# Refining a nanobody against 5-hydroxyisourate hydrolase

The target is 5-hydroxyisourate hydrolase, an enzyme of uric acid breakdown, from the Terrabacteria group. The site spans several strands and nearby loops, mixing leucines and prolines with histidines, serines and charged residues.

Target sequence: MADGRPTISTHVLDLATGDPAVGVDVALFRLADDGTPELVSELQTDDDGRIRDLLDGDELSPGEYQLAFDVGGYADEPDAFFQSAALALRISDAGRSYHVPLLLSPYGMSTYRGS

Starting nanobody: QVQLVESGGGLVQAGGSLRLSCAASGSTDGIAYMGWYRQAPGKQRELVAAIAPNGTIFYGDFVKGRFTISRGNAKNTVYLQMNSLSVEDTAVYYCAAGLDDEDESEYSYWGQGTQVTVSS

Predicted starting complex, target first:
């Protein structure tokens, strides 16, 4: 469980360099009842490759979320294969935080729900 | 703090095989991957192979099936089996651990490096 109020966080690790992925644009959406994505935040990973609060100060509520990473913008290479990664998240327990890291390389990605 | 202890490396003839080992100790709960990088003189450090806790494996482009990363029974140990070695594989090989721990400010740890030299 993260310190403080429940939230959604991420950590982008760049396996090609062995360093955190700094300045990755990440958007969080919450789906409205009709399925329309509504923007919650657009933030960039910090010098440690992290976004510690994707709710940007708002309270976590149960619902369907979409978490989108602009990996193409980060890579900034004409030949980059991965341009984006998007995750559909279902959050039913808003009493805890959710950490969703992304391991990134030019030809492979992995994500998981962290502790 | 994570400490990485490497073993293996040395001199091998082209076409031969070599196995590297690395064990992590200390605060290992936050490890998001362990793996191997290499650096030849005058070249940038490059990924050789990495393995995540869920078993996902990443290989560098140059590996082309010749190297295999695996995880030991203790889960904090990784091995690199290197087959069909060529002179171009000569480099210092570093064990690395990437961390994803909200309480840690450090995001990666590196071993001391072990020399692999492939003779023709």
């Amino acid at each position: 469980m993260a310190d403080g109020r429940p939230t959604i966080s991420t950590h982008v690790l760049d396996l090609a360099t062995g360093d955190p992925a700094v300045g990755v644009d990440v958007a969080l959406f919450r789906l409205a009842d009709d399925g329309t994505p509504e923007l919650v935040s657009e933030l960039q990973t910090d010098d440690d490759g992290r976004i510690r609060d994707l709710l940007d100060g708002d309270e976590l509520s149960p619902g369907e979320y979409q978490l989108a990473f602009d990996v193409g913008g980060y890579a900034d290479e004409p030949d980059a294969f991965f341009q984006s990664a998007a995750l559909a998240l279902r959050i039913s327990d808003a009493g805890r935080s959710y950490h969703v890291p992304l391991l990134l390389s030019p030809y492979g990605m992995s994500t998981y729900r962290g502790s | 703090q994570v400490q990485l202890v490497e073993s293996g490396g040395g001199l091998v003839q082209a076409g031969g095989s070599l196995r590297l080992s690395c064990a992590a100790s200390g605060s290992t709960d936050g490890i998001a991957y362990m793996g191997w990088y290499r650096q030849a003189p005058g070249k940038q450090r490059e990924l050789v192979a990495a393995i995540a806790p869920n078993g996902t494996i990443f290989y560098g482009d140059f590996v082309k099936g010749r190297f295999t990363i695996s995880r030991g029974n203790a889960k904090n140990t990784v091995y690199l089996q290197m087959n069909s070695l060529s002179v171009e594989d000569t480099a210092v090989y570093y064990c690395a651990a990437g961390l994803d721990d909200e309480d840690e400010s450090e995001y990666s740890y590196w071993g001391q490096g072990t020399q692999v030299t492939v003779s023709s």

Every structure and binding outcome here comes from computation rather than measurement. Each round makes one or more replacements in the baseline, the best design up to that point.

## Round 1: Y107S

Q: What happens when Y107S puts a serine in CDR3, the binder's third binding loop?

A: It is predicted to boost binding greatly and becomes the baseline. Binder Tyr107 rests against target Pro20. Serine keeps that contact and adds hydrogen bonds to target His11 and Asp48, including the latter's backbone. The shorter side chain probably places its hydroxyl better, outweighing contacts lost elsewhere with target Leu103 and Ser110.

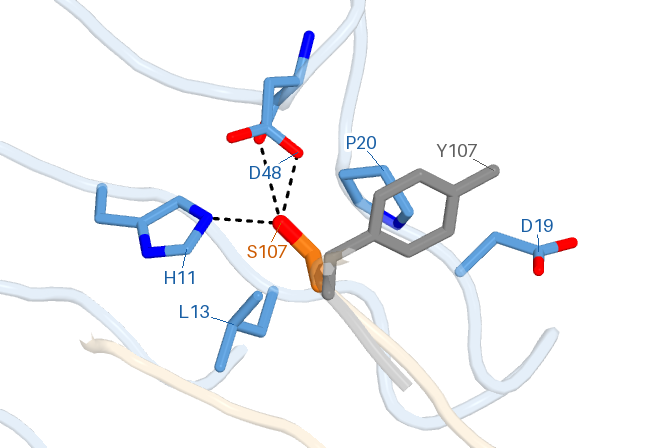
Y107S, with the old side chain in gray, the new in orange, and target His11, Pro20, Asp48 and their neighbors in blue. Here and below, any dashes link polar atoms that lie close in one sampled model; some don't hold up in repeat predictions, and the text doesn't count them.

## Round 2: F58L

Q: How does F58L, in CDR2, fare?

A: The modelled interface deteriorates sharply, so binder Phe58 stays. Its ring lies against target Leu15, Leu103, Ser105 and Gly108, whereas leucine reaches only Leu15 and Gly108. Both side chains are hydrophobic, but this patch appears to need the ring's breadth.

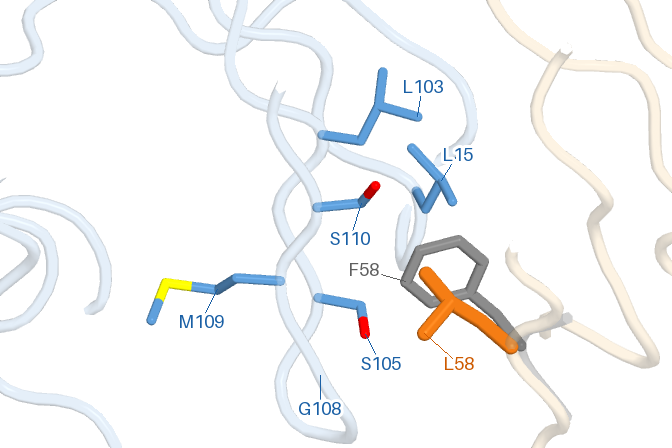
F58L beside target Leu15, Leu103, Ser105 and Gly108.

## Round 3: E104D

Q: What does shortening an acidic CDR3 side chain with E104D do?

A: It is predicted to be neutral, and the baseline stands. Binder Glu104 grazes target Asp48, while aspartate grazes target Arg50. Neither seems to contribute much.

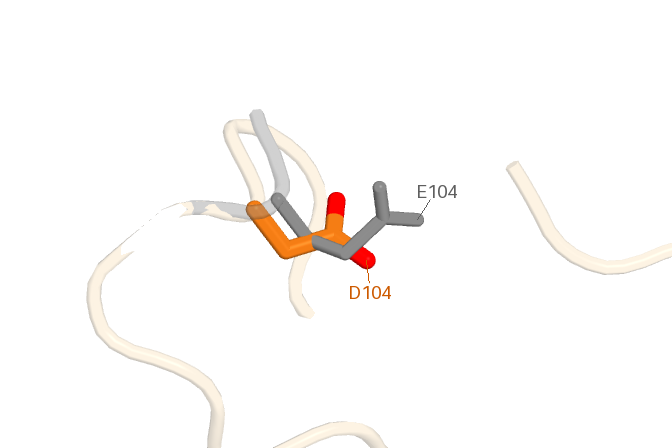
E104D, with no target residue near enough to draw.

## Round 4: D103E

Q: And lengthening its neighbor with D103E?

A: This is predicted to be harmless, with no gain, and is not kept. Neither side chain engages the target consistently. Binder Asp100 loses its packing against target His99 at no evident cost.

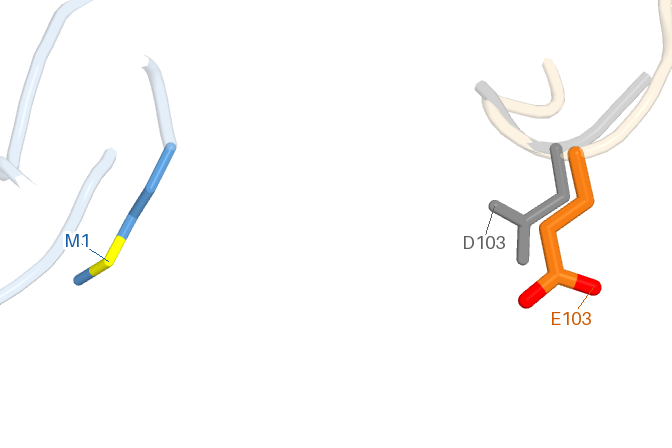
D103E near target Met1.

## Round 5: D103N+S108R

Q: How does the CDR3 pair D103N+S108R compare?

A: It is predicted to diminish binding and is dropped. Binder position 103 still has no lasting contact. Binder Arg108 keeps serine's hydrogen bond to the target Gly18 backbone, packs against Gly18 and Asp19, and forms a salt bridge with Asp19. These apparent gains do not explain the decline, and neither replacement can be singled out.

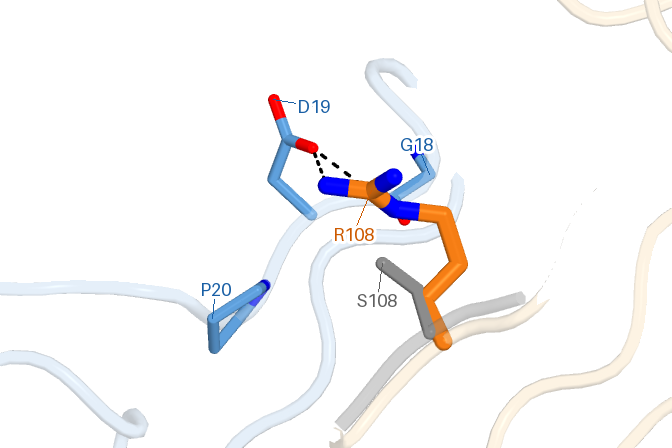
S108R beside target Gly18, Asp19 and Pro20.

## Round 6: S107G

Q: What follows from placing glycine in CDR3 with S107G?

A: The replacement is predicted to be deleterious, so binder Ser107 remains. Glycine loses the hydrogen bonds to target His11 and Asp48 and only brushes Pro20. This suggests that serine's value lies in its hydroxyl as well as its small size.

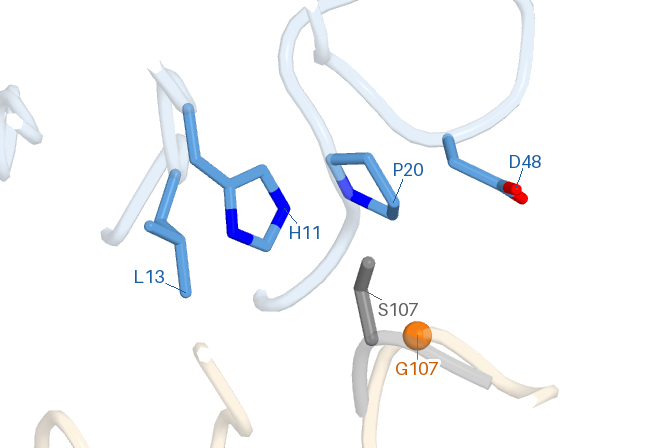
S107G near target His11, Pro20 and Asp48.

## Round 7: E102T

Q: What is the effect of E102T, which removes a CDR3 charge?

A: It is predicted to be tolerated without benefit, leaving the baseline unchanged. Binder Glu102 only skims target Met1, Arg50 and Arg52, and threonine makes no lasting contact. Merely lying near arginines seems to earn an acid little.

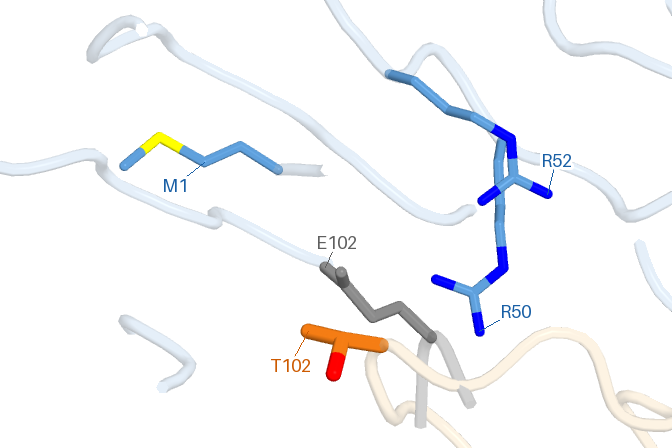
E102T near target Met1, Arg50 and Arg52.

## Round 8: T56D+E106R

Q: What comes of changing CDR2 and CDR3 together with T56D+E106R?

A: The modelled interface improves, and both replacements enter the baseline. Binder Thr56 hardly reaches target Ser110, but Asp56 packs against it and forms a hydrogen bond, a natural pairing of carboxylate and hydroxyl.

Binder Glu106 lightly touches target Asp48, while Arg106 has no regular partner. The new bond may help, as may relief of repulsion between two acids, but their effects cannot be separated.

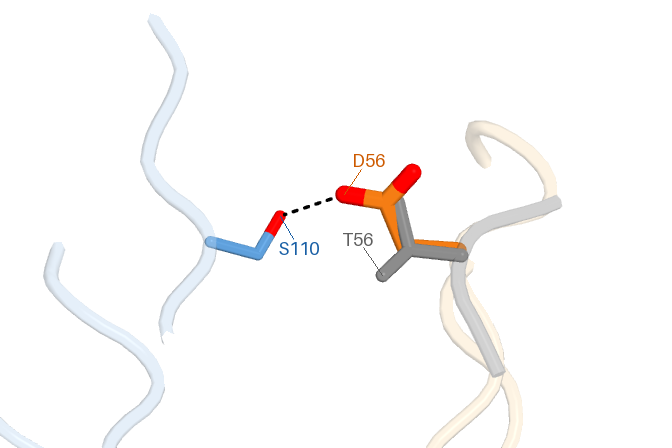
T56D beside target Ser110.

## Round 9: S107T

Q: How does an extra methyl group in CDR3, from S107T, play out?

A: The predicted effect is neutral, and serine stays. Threonine preserves the hydrogen bonds to target His11 and the Asp48 backbone, along with the Pro20 contact. Extra packing against target His11 and Leu13 brings no clear advantage, so the small hydroxyl-bearing side chain looks like the important feature.

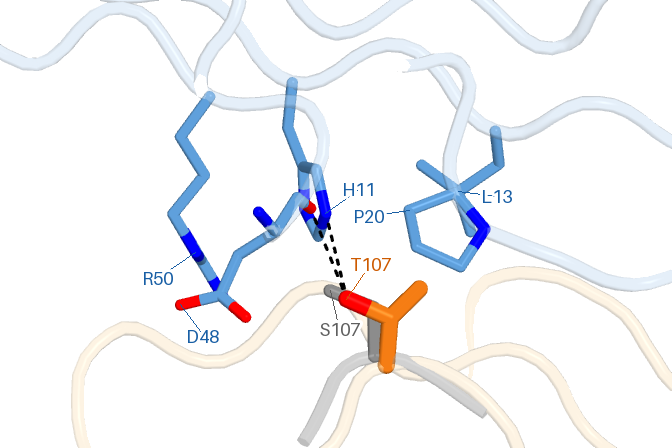
S107T among target His11, Leu13, Pro20 and Asp48.

## Round 10: Y33R

Q: What does Y33R do in CDR1?

A: It is predicted to be harmful and is set aside. Binder Tyr33 covers target Leu13 and Leu15 and hydrogen-bonds to the Gly18 backbone. Arginine touches target Leu13 and Leu103 but gives up Leu15 and that bond.

Elsewhere, binder Asp100 loses its links to target His11 and Arg50, although binder Arg45 gains a salt bridge to target Asp19. An aromatic ring probably suits the leucine patch better than a flexible, charged chain.

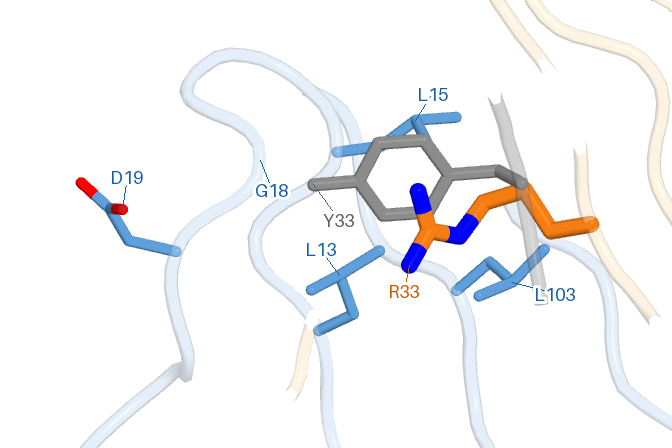
Y33R near target Leu13, Leu15, Gly18 and Leu103.

## Round 11: E104D+S107Y

Q: Where does the CDR3 combination E104D+S107Y lead?

A: It is predicted to be severely damaging, and the baseline holds. Either acid at binder position 104 just grazes target Arg50. Binder Tyr107 keeps the contact with target Pro20 but lacks serine's bonds to His11 and the Asp48 backbone. Since E104D alone changes little in round 3, tyrosine is the likely cause.

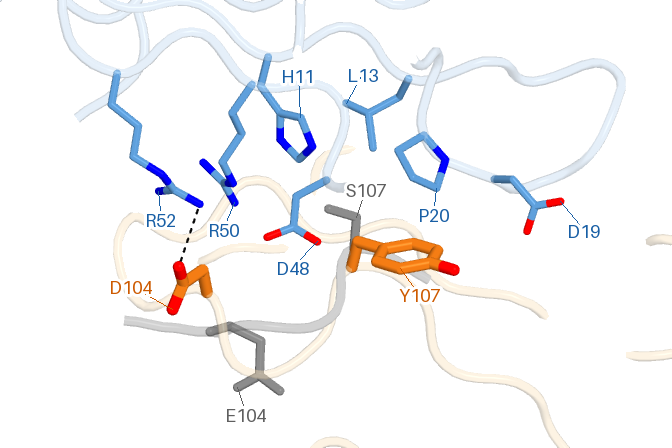
E104D+S107Y near target His11, Pro20, Asp48 and Arg50.

## Round 12: P53V

Q: What happens when P53V replaces a CDR2 proline?

A: Valine is predicted to be beneficial and joins the baseline. Binder Pro53 has no consistent target contact, whereas Val53 sits against target Tyr112. This hydrophobic contact plausibly extends the interface enough to offset binder Asp100's lost packing against target His11.

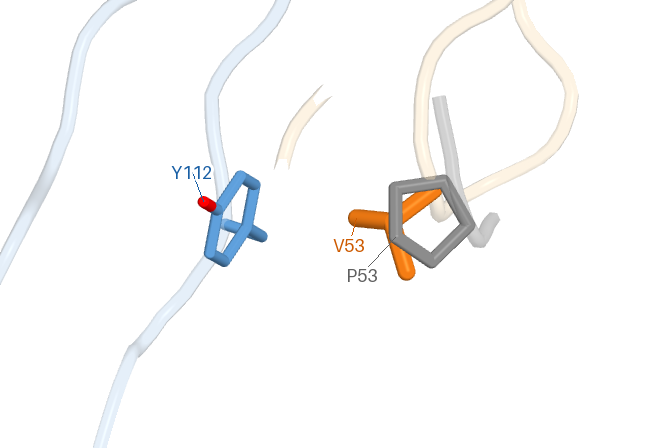
P53V beside target Tyr112.

## Round 13: S108F

Q: How does CDR3 respond to S108F?

A: The modelled interface deteriorates, so binder Ser108 is retained. In this baseline it hydrogen-bonds to target Asp19. Phenylalanine trades that bond for packing against target Leu13, Gly18, Asp19 and Pro20, while binder Tyr33 loses its hold on Leu13 and Gly18. The two rings may be competing for one surface.

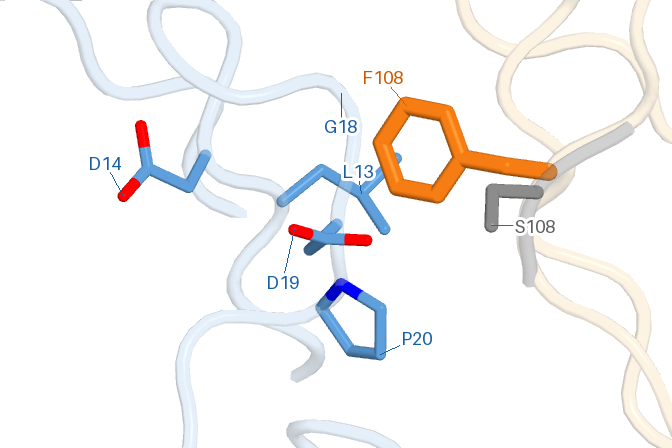
S108F among target Leu13, Gly18, Asp19 and Pro20.

## Round 14: V53I+S107Y

Q: What about V53I+S107Y, spanning CDR2 and CDR3?

A: The pair is predicted to diminish binding and is not adopted. Binder Ile53 meets target Tyr112 as valine does. Binder Tyr107 now lies against target His11, Pro20, Asp48 and Arg50 and hydrogen-bonds to Asp48, yet serine's bonds to His11 and the Asp48 backbone are gone. Earlier rounds point toward the tyrosine, though isoleucine is untested alone.

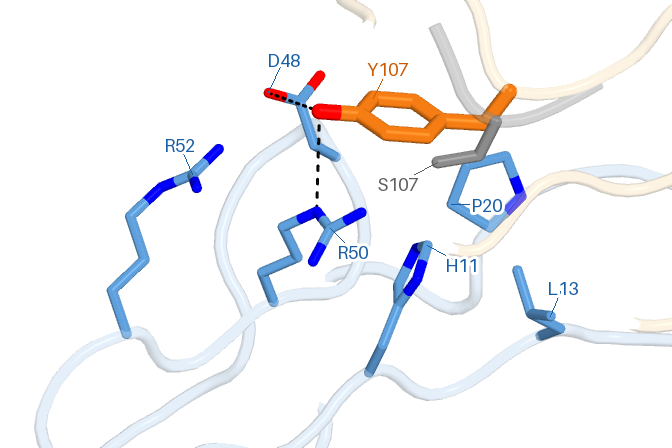
S107Y among target His11, Pro20, Asp48 and Arg50.

## Round 15: D100L

Q: What results when D100L swaps a CDR3 acid for leucine?

A: Leucine is predicted to be deleterious, and aspartate stays. Binder Asp100 hydrogen-bonds to target His11, His99 and Tyr112 and forms a salt bridge with Arg50. Leucine packs against target His11, Leu13, Pro101 and Leu103, but bonds only through its own backbone, to His99. Hydrophobic contact apparently cannot make up for the carboxylate's polar network.

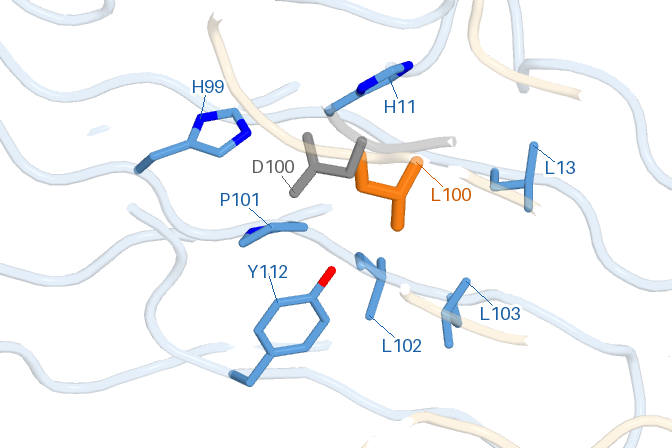
D100L among target His11, Leu13, His99, Pro101, Leu103 and Tyr112.

## Round 16: S105F+S107F

Q: How do two phenylalanines in CDR3, S105F+S107F, perform?

A: They are predicted to diminish binding greatly and are discarded. Neither ring settles on the target. Binder position 105 gives up only a glancing contact with target Asp48, but position 107 loses both hydrogen bonds and its packing against target Pro20. That loss probably matters more, although the pair does not isolate it.

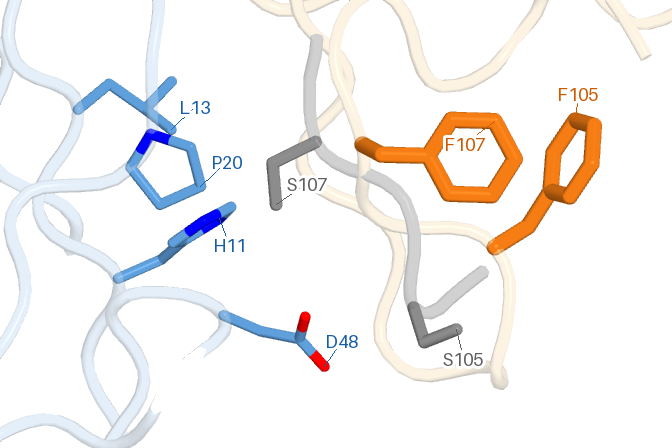
S105F+S107F near target His11, Leu13, Pro20 and Asp48.

## The best design

The final baseline carries Y107S+T56D+E106R+P53V. Together these are predicted to boost binding greatly over the start, and the interface is modelled with confidence.

Final nanobody: QVQLVESGGGLVQAGGSLRLSCAASGSTDGIAYMGWYRQAPGKQRELVAAIAVNGDIFYGDFVKGRFTISRGNAKNTVYLQMNSLSVEDTAVYYCAAGLDDEDESRSSYWGQGTQVTVSS

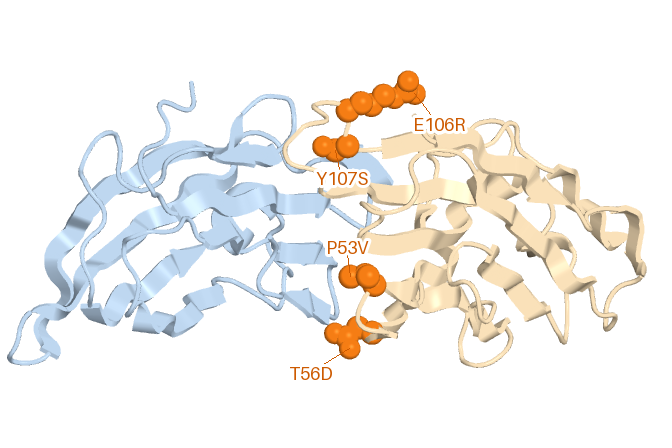
The final complex, with the target pale blue, the binder pale orange and the changed side chains as orange spheres.

## What this target wants from a binder

In CDR3, the predictions favor well-placed polar groups. Binder position 107 suits serine or threonine, linking target His11 to the Asp48 backbone. Position 100 suits aspartate, which engages target His11, His99, Tyr112 and Arg50. Serine is the preferred residue among those tried at 108.

Around target Leu13 and Leu15, the models favor the aromatic rings of binder Tyr33 and Phe58. Binder Val53 adds a hydrophobic contact with target Tyr112. Binder Asp56 bonds to target Ser110, though its predicted benefit is seen only alongside E106R. Binder Asn54 and framework residues Tyr37, Asp61 and Trp110 also touch the target but are untested.

The predictions argue against glycine or aromatic rings at binder position 107, leucine at 58 or 100, arginine at 33, and probably bulk at 108. The single replacements tried at 102 to 104 make little difference. Extra packing tends not to help when it costs an established hydrogen bond.